# Mutating a nanobody against a Kalanchoe cystatin domain

A lone tryptophan marks the binding site on this cystatin domain-containing protein from Kalanchoe fedtschenkoi. It lies in a loop of hydrophobic and acidic residues, beside strands bearing aromatic and charged side chains.

Target sequence: MNFKAQFILFLSLFARYVSGYIQDEKLDLNDVPKWIRIKNLQDPHVLTIARFAISQFDMETGSKLRFINVVTGYRQIIEGMNYRLIIRAEDCRAHTATNYEAFVYEQDAKQYKHLMYFRKALDDNSQE

Starting nanobody: QVQLQESGGGLVQAGGSLRLSCAASGNIVGIFSAGWYRQAPGKERELVAGIVGFSRIKYADSVKGRFTISRDNAKNTVYLQMNSLKPEDTAVYYCAVLVYLRDRPFENELYWGQGTQVTVSS

Predicted complex (target, then binder):
Amino acid sequence: MNFKAQFILFLSLFARYVSGYIQDEKLDLNDVPKWIRIKNLQDPHVLTIARFAISQFDMETGSKLRFINVVTGYRQIIEGMNYRLIIRAEDCRAHTATNYEAFVYEQDAKQYKHLMYFRKALDDNSQE
Amino acid sequence: QVQLQESGGGLVQAGGSLRLSCAASGNIVGIFSAGWYRQAPGKERELVAGIVGFSRIKYADSVKGRFTISRDNAKNTVYLQMNSLKPEDTAVYYCAVLVYLRDRPFENELYWGQGTQVTVSS
Repeated sequence: MNFKAQFILFLSLFARYVSGYIQDEKLDLNDVPKWIRIKNLQDPHVLTIARFAISQFDMETGSKLRFINVVTGYRQIIEGMNYRLIIRAEDCRAHTATNYEAFVYEQDAKQYKHLMYFRKALDDNSQE
Repeated sequence: QVQLQESGGGLVQAGGSLRLSCAASGNIVGIFSAGWYRQAPGKERELVAGIVGFSRIKYADSVKGRFTISRDNAKNTVYLQMNSLKPEDTAVYYCAVLVYLRDRPFENELYWGQGTQVTVSS
């Protein structure tokens, strides 16, 4: 496929998007991608997501958490990537390490991340 | 315990507009997908508009170009803008929202609104 053909294909997809959203004839509200367990919790990108979640939470709440490690996590492929991570971090004011749950959406094409949710993990979610 | 708050229905003259809203709250981390369904007397419930993710959208043929589904993820709210309304659009409209649950982190559950009446007079 030459460059001109690839460009024309791109314009065709864009025109469909602009003219009323992409019509998905197979749309099923229950068609949910599976969550995939993250095997390498030291993956540099996973660590980037975890540090983003802490940094965003600190900025929004005035807290000061120090990242320790990712305890476990899952990713879900949608039109980008959803991450659900259990992150161990120290509350620098309380001098206690606690597990936190973070839900982060990432859209790589726009270098965009959004913290959907961050809180202390429930006891049942902890696997220490 | 997810709650859906529907609003925006009512009586409108043909050619008019309404905006339906459906806000999800409670034991929810976020929304995966959402849709608006309608049911007229004596008819089966039908999908009017659905959205999965950010750009996977379907409209019923009868509403294309007149209705627009959208979502506000910060408010966990889904909207249906209904323009150029016709008497045939008269129905009870139901929102349906598939959510990520807080207490069951790897499960999704579909919740239905109680329905809101839309009546389009000629």

All structures and binding changes described here were predicted by computation, and none was observed in an experiment. Numbering is sequential along each chain, and residues belong to the nanobody unless marked as the target's. Each variant was made from the parent, meaning the best design at that point.

## V29N/F32L/F106Y

V29N/F32L/F106Y was predicted to be harmful. In the parent, CDR1 residue V29 rested on target F103 and Y117, F32 covered target D31, V32 and P33, and CDR3 residue F106 met target W35 and Y74. The variant could not be placed reliably, but a polar asparagine may have suited the aromatic patch less well than valine.

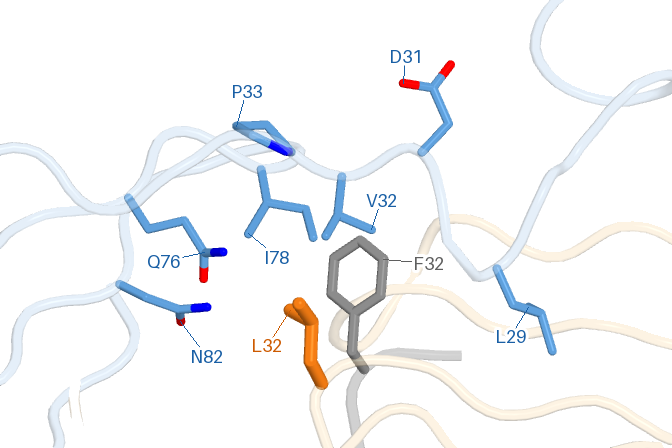
F32L near target D31, V32 and P33, with the old side chain gray, the new one orange and target residues blue. Throughout, dashed lines are the polar contacts of just the one model drawn; only those that persist from model to model count as bonds in the text.

## G53N/Y59Q/Y100R

G53N/Y59Q/Y100R gave a large predicted loss. Y100 in CDR3 had lain against target W35 and F103 while hydrogen bonding to target Q76 and N82, a double role that arginine would probably fill poorly. In CDR2, G53 had grazed target E79, and the Y59 backbone had bonded to target Q23. No dependable structure emerged to help divide the blame.

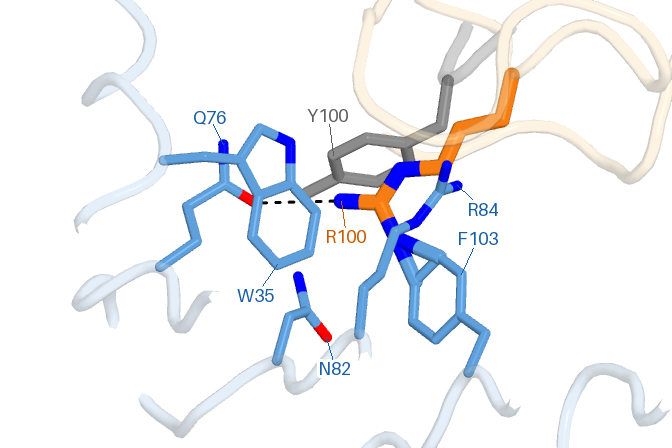
Y100R among target W35, Q76, N82 and F103.

## S33L/I57T/L110E

S33L/I57T/L110E made a far poorer predicted binder, with an uncertain pose. S33 had hydrogen bonded to the backbone of target L29, which a leucine side chain cannot do. Threonine may also have offered target Y21 less nonpolar surface than I57 had, while L110 had only brushed target N30.

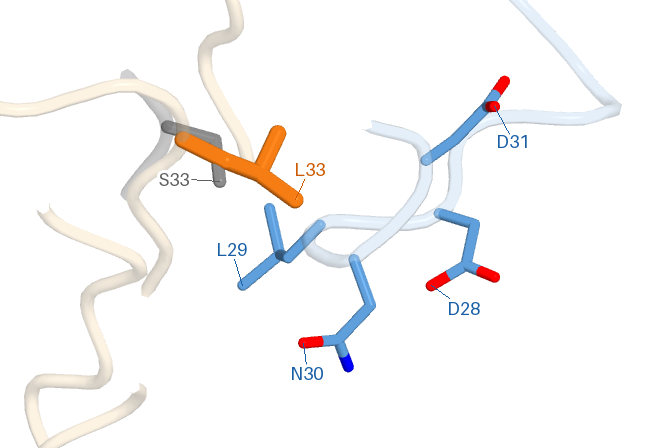
S33L, overlaid on the parent's pose, beside target L29 and N30.

## V29Q/R56V/I57V

A predicted loss followed V29Q/R56V/I57V. The mutations put an amide where V29 had met the aromatic patch, removed the charge that paired R56 with target D24 and D31, and shortened I57. Any of these could have mattered, and the new contacts were unresolved.

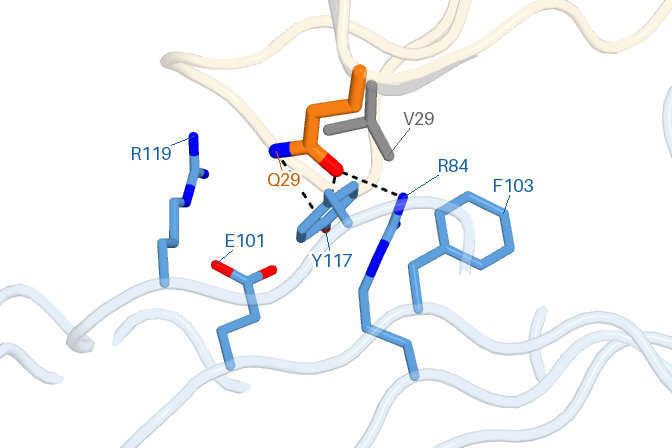
V29Q near target F103 and Y117.

## R56Y/Y59R/L98F

R56Y/Y59R/L98F was predicted to be very harmful. Tyrosine could not replace the salt bridges of R56, and phenylalanine added bulk where L98 had lightly touched target L29, N30 and V32. Without a trustworthy pose, lost charge and crowding remained only possibilities.

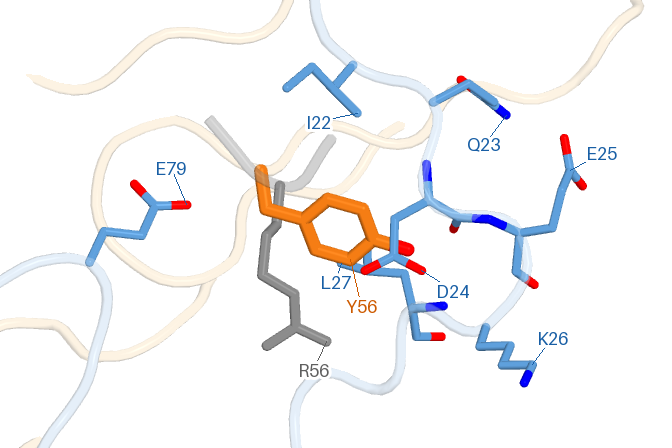
R56Y, overlaid on the parent's pose, near target D24, L27 and E79.

## S33I/N108T/E109P

S33I/N108T/E109P was a poorer predicted binder and had no settled pose. Position 33 again lost the hydroxyl that reached the target backbone. N108 had contacted target V32, and although E109 had no lasting partner, proline there might have reshaped CDR3.

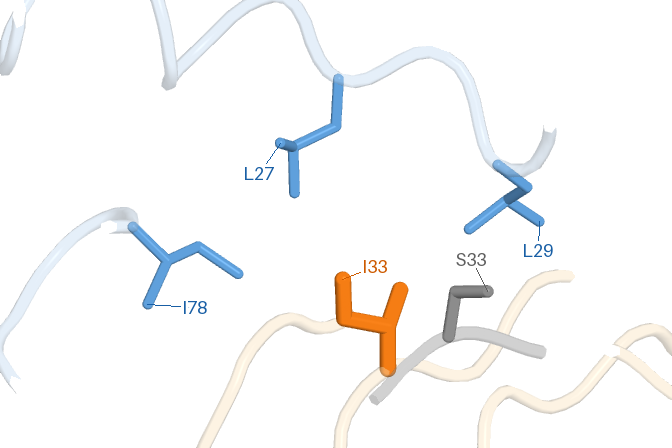
S33I with target L27, L29 and I78.

## F32L/S55N/F106M

F32L/S55N/F106M was predicted to be harmless but no improvement, so the starting design remained the parent. L32 kept target V32 and P33 and exchanged target D31 for I78. N55 traded hydrogen bonds to target E79 for a backbone bond to target I22, and M106 retained target W35 and Y74 while adding R84. These gains may have balanced losses such as the R56 salt bridge to target D31.

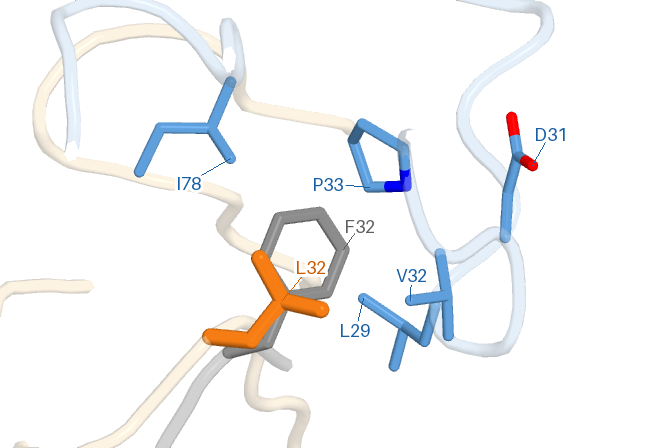
F32L beside target V32, P33 and I78.

## S55F/D103G/R104S

S55F/D103G/R104S brought a predicted gain and became the parent. F55 kept a backbone hydrogen bond to target E79, packed against target R16 and E79, and paired its backbone with target I22. D103 and R104 had lacked stable partners, whereas the backbones of G103 and S104 bonded to target E101 and R84, respectively. Smaller residues may have let CDR3 approach the strands, though no mutation was tested alone.

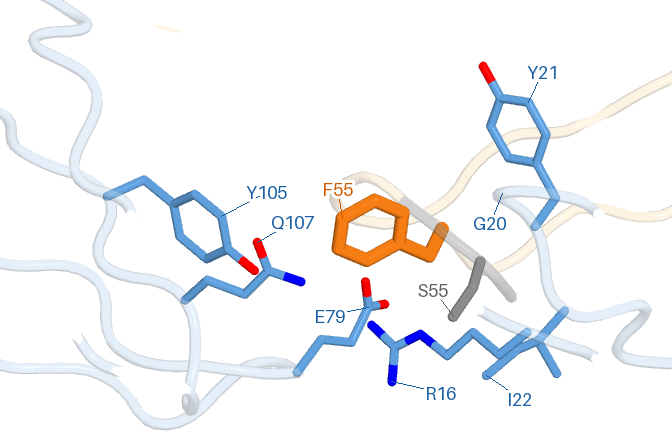
S55F among target R16, I22 and E79.

## A34M

A34M was predicted to be helpful and was carried forward. Both alanine and methionine only skimmed target L29, so direct contact did not explain the gain. F32 and framework residue L47 gained contact with target L29 while Y37 lost it, suggesting that methionine acted by adjusting its neighbors.

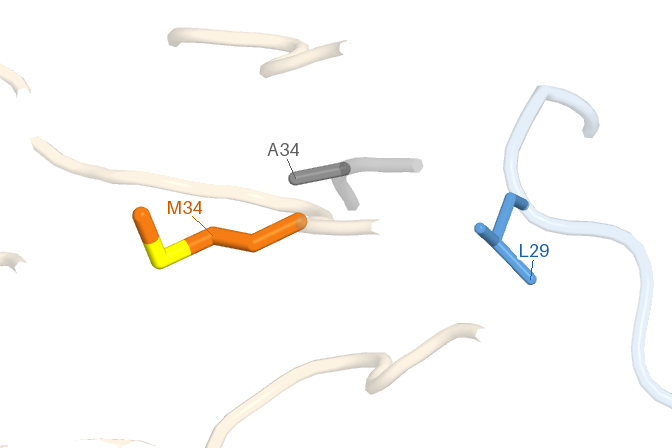
A34M beside target L29.

## G50A/L98A/Y100F

With G50A/L98A/Y100F came a large predicted loss and no reliable pose. Phenylalanine kept the ring of Y100 but lacked the hydroxyl for bonding to target Q76 and N82. L98A trimmed a side chain that had rested on target N30 and V32, and G50A added bulk near target L27 and L29. Their effects could not be separated.

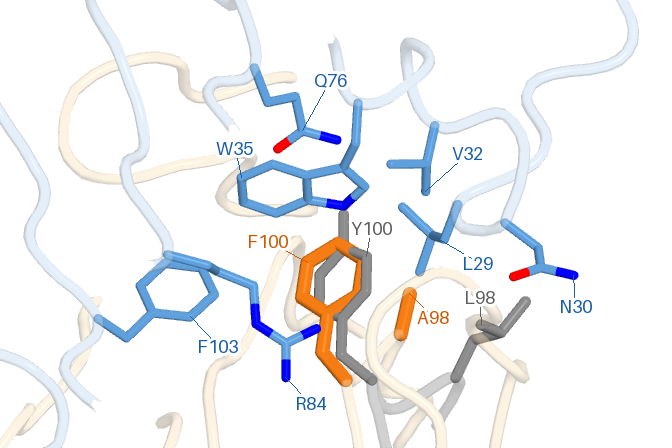
Y100F and L98A with target N30, V32, W35 and Q76.

## I51R/R56F/R102D

I51R/R56F/R102D yielded a much poorer predicted binder. In the parent, R102 formed a salt bridge with target E101 and hydrogen bonds to target Y117 and the K120 backbone, so aspartate plausibly turned attraction into repulsion. R56F removed the charge facing target D24, and I51R introduced one beside target Y21. The variant's placement was uncertain.

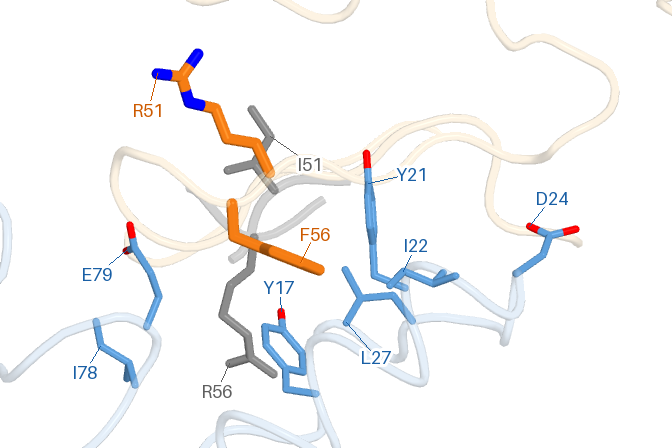
R56F and I51R near target Y21, D24 and E79.

## F32W

F32W alone was predicted to be harmful. Tryptophan kept target D31, V32 and P33, reached target I78 and hydrogen bonded to the D31 backbone, but gave up target L29. R56 and K58 also lost interactions with target L27, so the larger ring may have disturbed the fit along this loop.

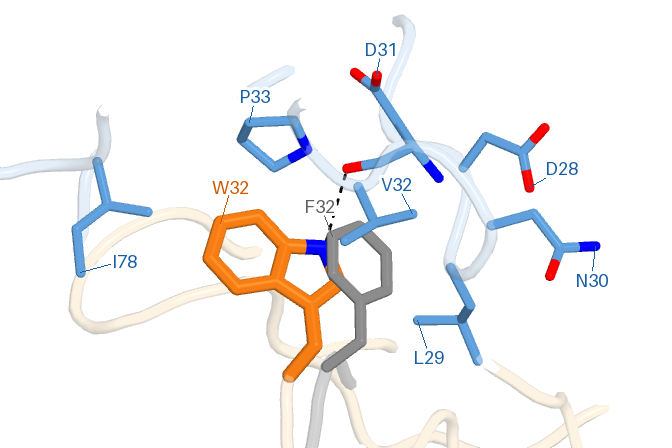
F32W against target D31, V32, P33 and I78.

## N27M/F54M/F106L

The predicted loss from N27M/F54M/F106L was large. F54 had contacted target Y105, Y112, H114 and M116, of which methionine kept only Y105. L106 held target W35 but lost Y74, while M27 reached target Q127 and E128 at the chain's end. Thinner packing in both CDR2 and CDR3 was a possible cause.

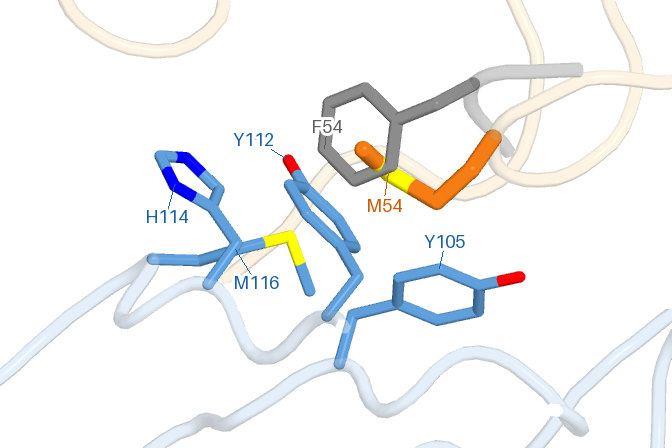
F54M with target Y105, Y112, H114 and M116.

## F54I/F106P/N108H

F54I/F106P/N108H was a better predicted binder and took over as parent. I54 gave up the same target residues as methionine had, but gained packing and a backbone hydrogen bond with target E79. P106 lay against target W35, Y74 and R84, and H108 met target V32 more fully than asparagine had. Proline may have steadied CDR3 while presenting its ring to the aromatics, although credit belonged to the set.

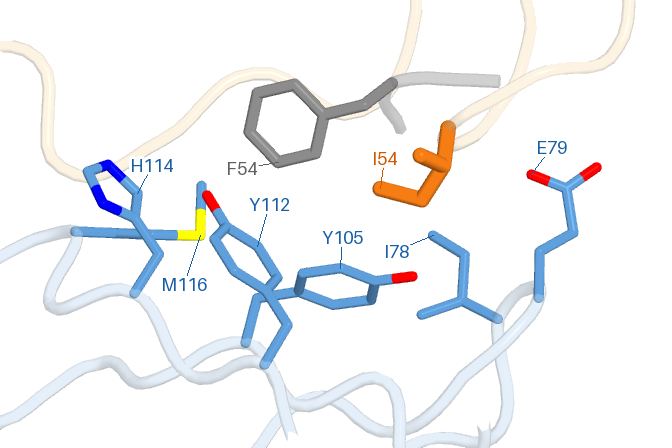
F54I near target E79, Y105 and M116.

## Y100W

Y100W produced a predicted loss. Tryptophan preserved packing with target W35, Q76 and F103 and added target V32, but the hydrogen bond to Q76 disappeared. Extra surface apparently did not make up for a well-placed hydroxyl, which also fit the earlier arginine and phenylalanine variants.

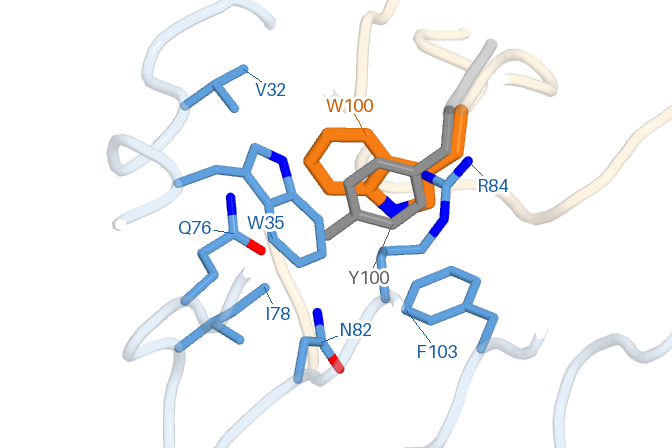
Y100W among target V32, W35, Q76 and F103.

## V29I/M34A/G53N

V29I/M34A/G53N was predicted to be harmful. I29 kept the aromatic patch and added target R84 and E101, while N53 made only glancing contacts. S33 and L47 lost their packing against target L29. Undoing A34M probably contributed, since that mutation had been a predicted gain by itself.

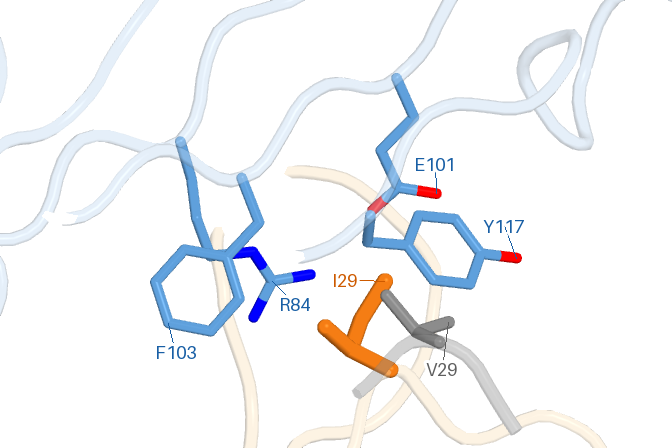
V29I beside target R84, E101, F103 and Y117.

## The design with A34M/F54I/S55F/D103G/R104S/F106P/N108H

The best design overall carried these mutations. It was a far better predicted binder than the start, with a confidently modelled interface.

Final sequence: QVQLQESGGGLVQAGGSLRLSCAASGNIVGIFSMGWYRQAPGKERELVAGIVGIFRIKYADSVKGRFTISRDNAKNTVYLQMNSLKPEDTAVYYCAVLVYLRGSPPEHELYWGQGTQVTVSS

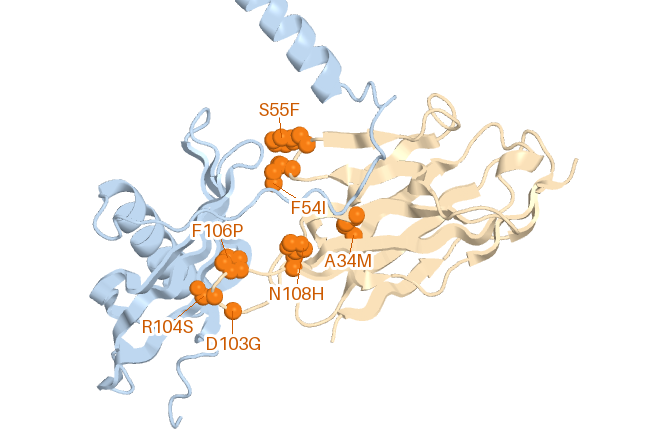
The final complex, with the target pale blue, the nanobody pale orange and side chains that differ from the start as orange spheres.

## What this target wants

At the center, the predictions favored tyrosine at position 100, with its ring against target W35 and F103 and its hydroxyl toward target Q76. The preferred CDR3 also had arginine at 102 for target E101, small residues at 103 and 104 near the strands, and proline at 106 against target W35 and Y74.

Along the target loop from L29 to P33, they favored phenylalanine at 32 and serine at 33, with methionine at 34 apparently helping indirectly. Nonpolar V29 faced target F103 and Y117, while hydrophobic I54 and F55 offered backbone hydrogen bonds to target E79.

The clearest mutations to avoid were tryptophans at 32 and 100, both predicted losses despite new contacts. Combined variants argued more tentatively against amides at 29, bulky hydrophobics at 33, and removing the arginines at 56 or 102.